Scientist: A tryptophan in one of the target's helices lies against several binder side chains at once. The target is an SMI1 / KNR4 family (SUKH-1) protein from Chitinophaga, possibly just one domain: MAAEYLYMDFLLGYKEYFGIAGACTEEEVTEIEGKLGVKFPRSYREVYLILGKHRGFRFIDDNSYKFPQYEEMRAGAEEIMSQCDIDFVLDKNMFIVGCFMENGIFYFFKLNEGDDPPVYRYEEGDREYKLTAESCSSFIQQRNWYSGYLYLKKGEDKKSEKG

The starting minibinder, with 85 residues, is: MSKKQKLAQEIIDMIEEGGDEVELEDVLDLLEEYADTDSDDDEESKALKKKLLMAIFGFIGRKQMKDPDLDTTRANALFQKIMKQ

This is the structural model for those sequences.
């Protein structure tokens, strides 16, 4: 059979090589979309289908499938924006994929920019956001090295505890 | 140790001993040589490969925490190649 994923096949590679569990079903992703009131771009939907429940590859932060955590993350982005005058507003088309309050940075893509949309970064103090990745798949592929490492290390620690 | 095993250990040692002073491209040059070197499928070689890939995950992750614009495209390509070997 051909690969099922158009954009996030590299995540499947990590999953298979390291034996990682935590995929969402199609129904679970649809439920998440319903709770958030959004339709994910195909690339981002694939992240959930491969590793949506997994902590270690959940990208920049705990940007996760849990609805209450997304609301907190969006509130954090609005707080970062409130620190100075800015030339844009955070609207419903902007989906936050990571929010780092201690650094004053958040990342987002726009829901209406195709199946593998560009990702943007806003930094506290700037008047406008800027492009940080040409696509969601490239953004994910380039960003989650440290969280992946932490997951693999936790797996080793759990094996030691079984003894 | 085989040539491939020596390369893997050299990369691991470089990462662990050099800390933040080590350049990503220097690591990736050695990793490419590692990927291009033939090896056996014995258990020692497989264990060292896993240790190597874990070390590189941590190395790149730490670099990204300090440089959000770090380009990891080459690293990802090498990882995919190595994981399939």

What surrounds that tryptophan?

Colleague: The target's W145 belongs to an aromatic patch with Y14, Y17, F18 and Y149, bordered by polar Q142 and R143. Binder helices 3 and 4 and their connecting loop cover it. Every structure and outcome here is predicted, and none is measured.

Scientist: Each step mutates the binder in the best design so far. What about F57R with T72V? Binder F57 nestles among target aromatics including W145, and T72 hydrogen-bonds to W145.

Colleague: The pair is inferior by the score, and no reliable binding arrangement emerges. Burying a charge among rings is probably costly, though the lost hydroxyl may matter too.

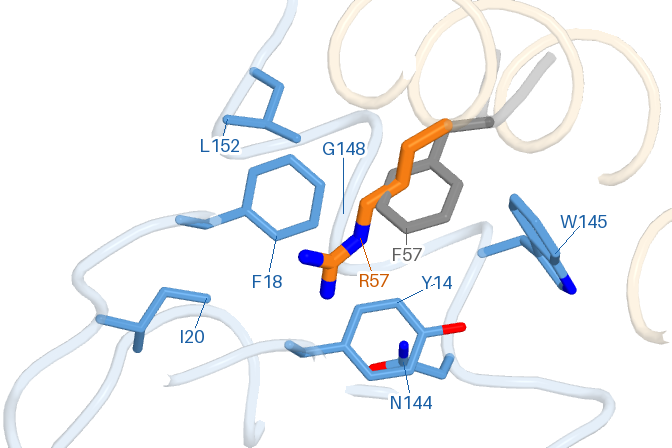
F57R near target Y14, F18, W145 and L152, with the old side chain gray, the new one orange and target residues blue. Each close-up shows one of several predicted models, with close polar atoms joined by dashes; some don't hold up in repeat predictions, and the text doesn't count them.

Scientist: And K49I with K50E? In helix 3, K49 leans on target Y17, while K50 grazes Y17 and F18.

Colleague: By the score, that is inferior, with the binder's placement uncertain. The contacts can't explain why.

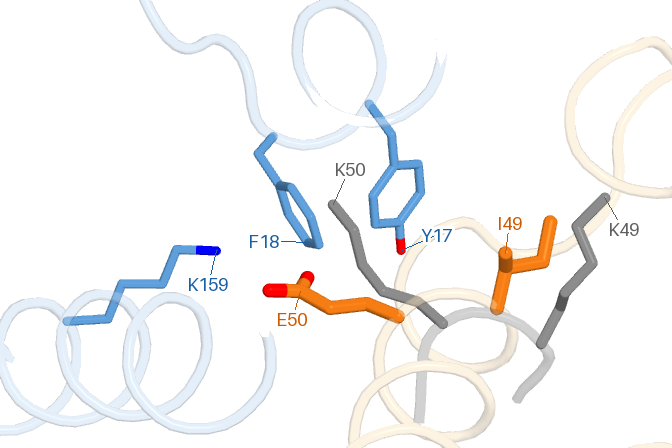
K50E and K49I beside target Y17, F18 and K159.

Scientist: What about K50M, M54F and T72V? K50 skims target Y17 and F18, M54 meets L152, and T72 bonds to W145.

Colleague: This variant is inferior by the score and has no dependable pose. A rigid ring may crowd position 54, but the three mutations can't be separated.

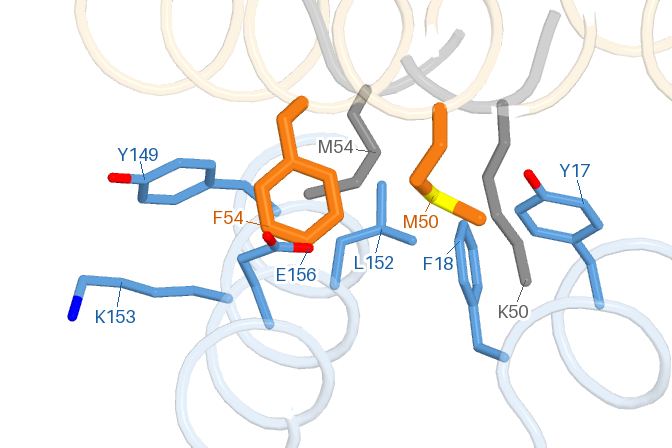
M54F and K50M near target Y17, F18, Y149 and L152.

Scientist: How do K49E and M65K fare? Their old side chains rest on target Y17 and Y146, respectively.

Colleague: They are superior by the score, and both carry forward. E49 adds a hydrogen bond to Y17, while K65 still lies against Y146. Carboxylates pair well with tyrosine hydroxyls, which may help, although neither mutation is isolated.

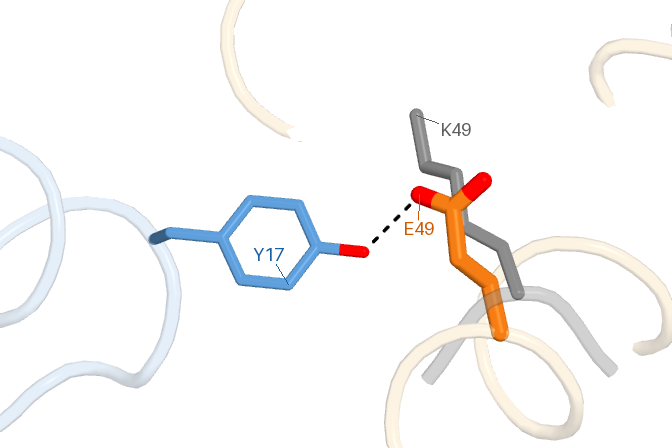
K49E beside target Y17.

Scientist: Next, K50V and M83V. K50 now touches target Y17, and M83, in helix 4, touches Y14 and Y17.

Colleague: The result is inferior by the score. Both valines keep those partners, and V83 adds G13, so contacts offer little explanation. Valine's poor fit in helices could contribute.

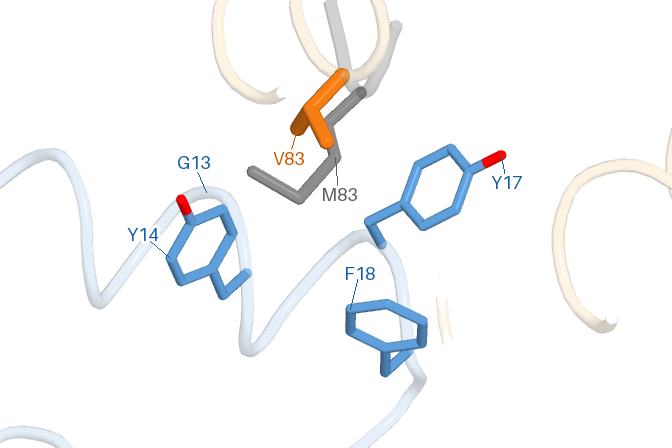
M83V among target G13, Y14, Y17 and F18.

Scientist: And Q64Y with N76S? Binder Q64 bonds to the backbone of target Q142 and touches W145, while N76 sits against Q141 and W145.

Colleague: Inferior by the score. Y64 bonds to R143 instead, and S76 hardly reaches its neighbours. Giving up the backbone bond and some cover over W145 plausibly hurts.

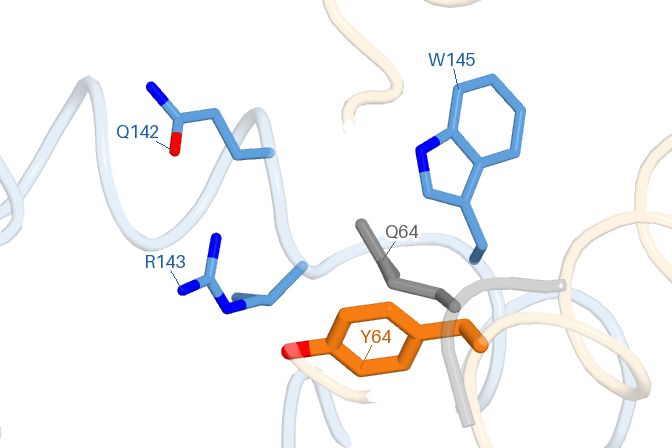
Q64Y near target Q142, R143 and W145.

Scientist: What of M54I, T73K and M83Y? M54 meets target L152 and E156, T73 hydrogen-bonds to Q142, and M83 contacts Y14 and Y17.

Colleague: The score is about level, so none is kept. I54 adds Y149, and K73 bonds to Q142 through its backbone. Y83 trades both tyrosines for G13, and binder F79 loses W145. Gains and losses may cancel.

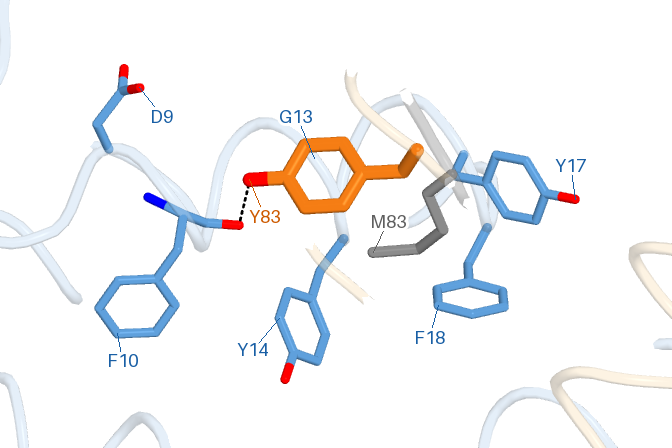
M83Y near target G13, Y14 and Y17.

Scientist: Suppose M54I comes with E49A. M54 still touches target L152 and E156, and E49 has its bond to Y17.

Colleague: That combination is superior by the score and becomes the best design so far. A49 scarcely reaches Y17, but I54 again adds Y149. Better hydrophobic packing is a likely reason, and the glutamate's bond appears dispensable.

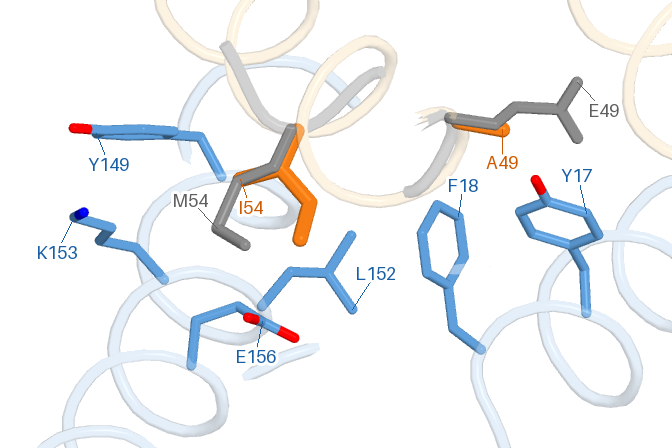
M54I and E49A near target Y17, Y149, L152 and E156.

Scientist: Then F57W, K65H and D71S? Binder F57 fills the aromatic patch, K65 lies on target Y146, and the loop's D71 brushes Q142.

Colleague: Together they are inferior by the score. W57 gains Y14 and the target's own F57 but loses Y149, while H65 and S71 hold no lasting contact. The larger ring may fit less well, or losing Y146 may be the cost.

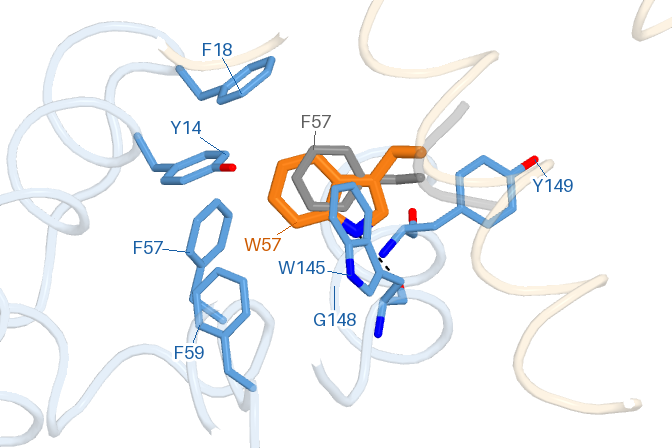
Binder F57W among target Y14, F18, F57, W145 and Y149.

Scientist: How about T73K and M83Y on this background? T73 bonds to target Q142, and M83 spans G13, Y14 and Y17.

Colleague: By the score, they are inferior. K73 keeps a bond to Q142, but Y83 retains only Y17. Tyrosine misses Y14 both times, suggesting that flexible methionine follows this surface better.

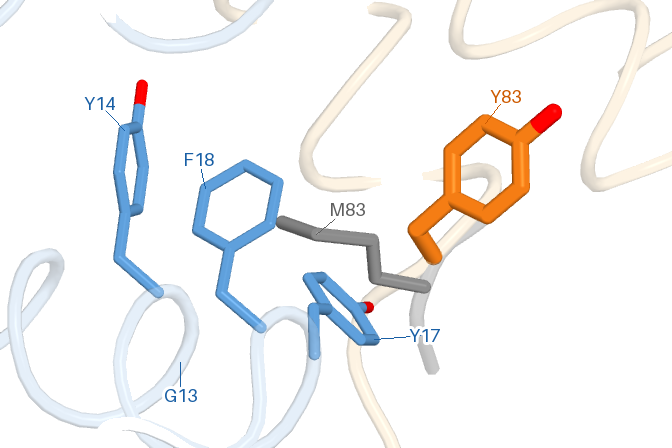
M83Y beside target G13, Y14, Y17 and F18.

Scientist: And L53K with L70Y? L53 presses on target Y17, while L70, in the loop, has no regular partner.

Colleague: Those are far inferior by the score, leaving no trustworthy pose. I suspect the charge replacing leucine against the ring, though Y70 could disturb the loop.

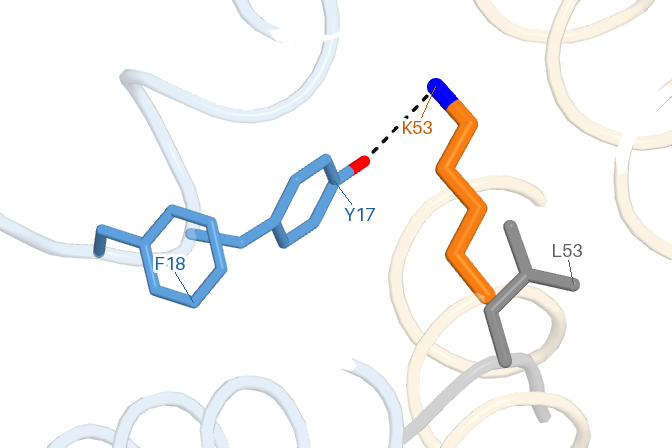
L53K beside target Y17 and F18.

Scientist: What happens with A49E, T73K and N76A? A49 grazes target Y17, T73 bonds to Q142, and N76 bonds to Q141's backbone while touching Q141 and W145.

Colleague: The trio is superior by the score, and all three stay. E49 restores the Y17 bond, K73 bonds to Q142 through its backbone, and A76 touches only Q141. Binder Q80 also picks up F10. Alanine may steady helix 4, but no mutation earns the credit alone.

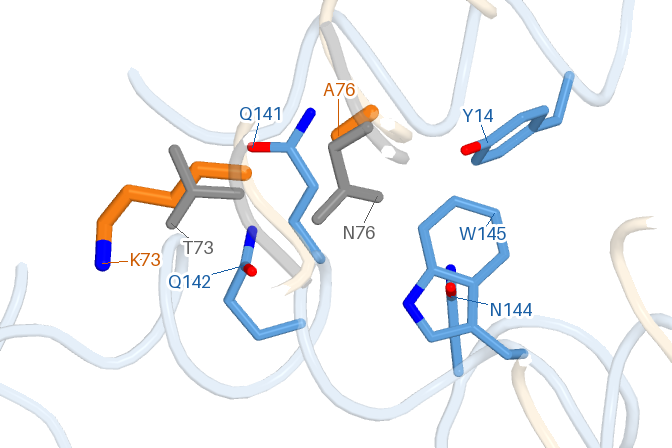
N76A and T73K near target Q141, Q142 and W145.

Scientist: Now K73L and F79V. K73 has that backbone bond to target Q142, and F79 rests on W145.

Colleague: This step is inferior by the score. L73 merely touches Q142, and V79 still meets W145. The loop region gains salt bridges to target E123 and R121, but binder K50, F57 and K65 each lose a contact. Perhaps the smaller valine lets the binder shift.

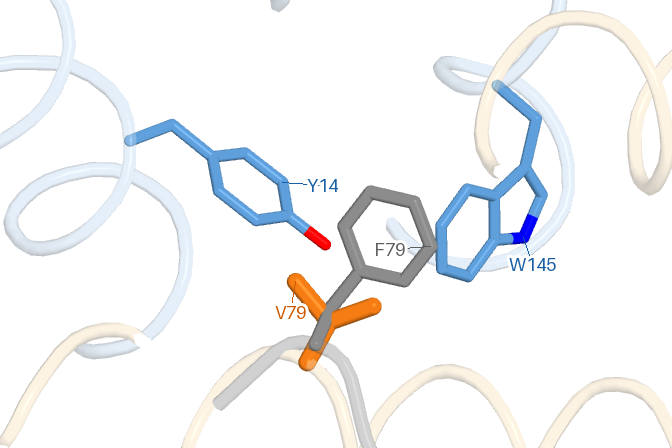
F79V beside target Y14 and W145.

Scientist: What about Q64R, P68L and Q80L? Q64 bonds to target Q142's backbone, P68's backbone bonds to R143, and Q80 touches F10.

Colleague: They are inferior by the score, and by a wide margin. R64 keeps its bond but brings positive charge close to R143. L68 swaps the R143 bond for contact with R121, and L80 adds Y14. Repulsion and a loop loosened without proline are plausible causes.

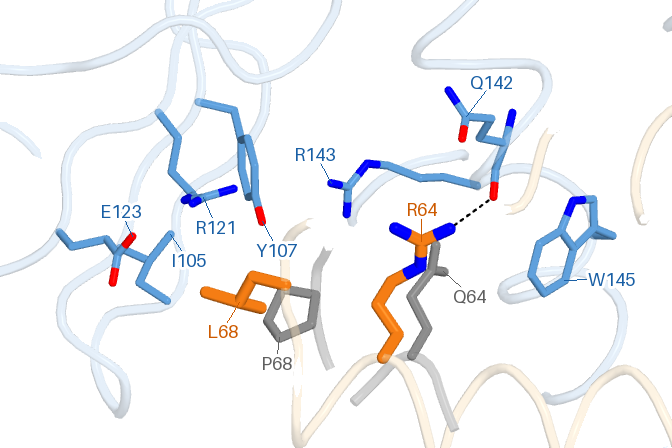
Q64R and P68L near target R121, Q142 and R143.

Scientist: And L53A, I60K and Q64R? In helix 3, the old residues meet target Y17, W145 and Q142's backbone, respectively.

Colleague: Far inferior by the score, with no convincing placement. The mutations trim one hydrophobic contact, put charge at another and repeat the arginine near R143. Any could be responsible.

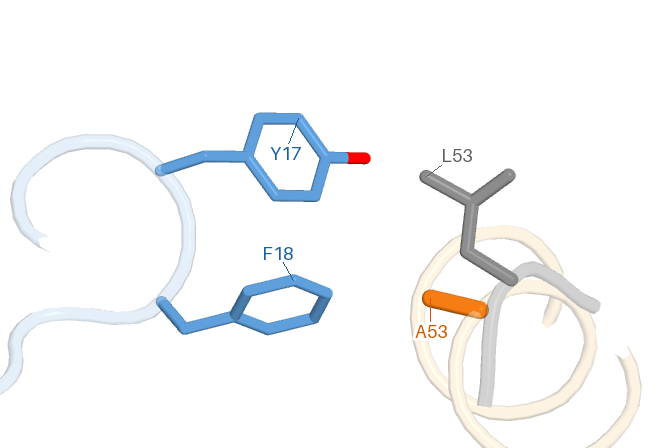
L53A near target Y17 and F18, with the variant overlaid on the earlier design's pose.

Scientist: How do T72V and Q80N do? T72 hydrogen-bonds to target Q142 and W145, and Q80 contacts F10.

Colleague: The score marks them inferior. V72 touches both partners without bonding, K73 loses its Q142 bond, and the shorter N80 slips off F10. Valine resembles threonine but lacks its hydroxyl, which probably organizes this corner. Every variant with T72V falls behind, though it never appears alone.

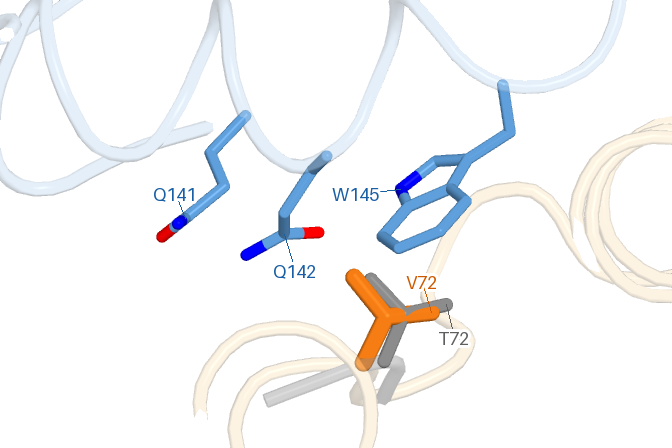
T72V near target Q141, Q142 and W145.

Scientist: And G58P with Q64S? G58, within helix 3, just brushes target Y146 and Y149, while Q64 bonds to Q142's backbone.

Colleague: This pair is far inferior by the score, and its pose is unresolved. Proline likely kinks the helix, and serine may be too short to reach Q142.

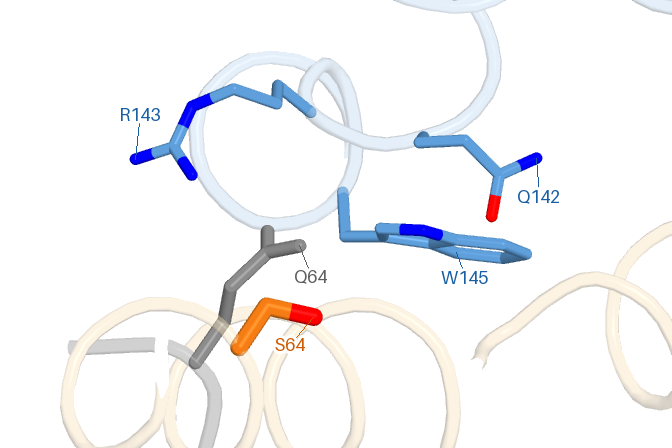
Q64S near target Q142, R143 and W145, with the variant overlaid on the earlier design's pose.

Scientist: Which design is best overall?

Colleague: The one carrying K49E, M54I, M65K, T73K and N76A. It is far superior to the start by the score, with a confidently predicted interface: MSKKQKLAQEIIDMIEEGGDEVELEDVLDLLEEYADTDSDDDEESKALEKKLLIAIFGFIGRKQKKDPDLDTKRAAALFQKIMKQ

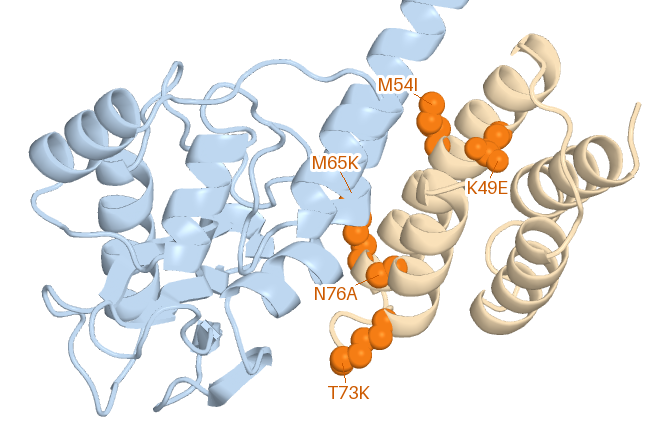
The final complex, with the target pale blue, the binder pale orange and side chains that differ from the start as orange spheres.

Scientist: So what does this target want from a binder?

Colleague: The predictions favor hydrophobic side chains across the aromatic patch: binder F57 in the middle, I60 and F79 on target W145, L53 on Y17, I54 against Y149 and L152, and flexible M83 over Y14 and Y17. At the polar border, they favor binder Q64 and T72 bonding to target Q142, P68's backbone meeting R143, and D69 pairing with R121. Glutamate or alanine can serve at binder position 49, and alanine suits the best design at 76.

Since the mutations come in groups, the warnings are inferences. The predictions disfavor charge at binder positions 53, 57 and 60, arginine beside target R143, proline within helix 3, and removing the hydroxyl at binder position 72.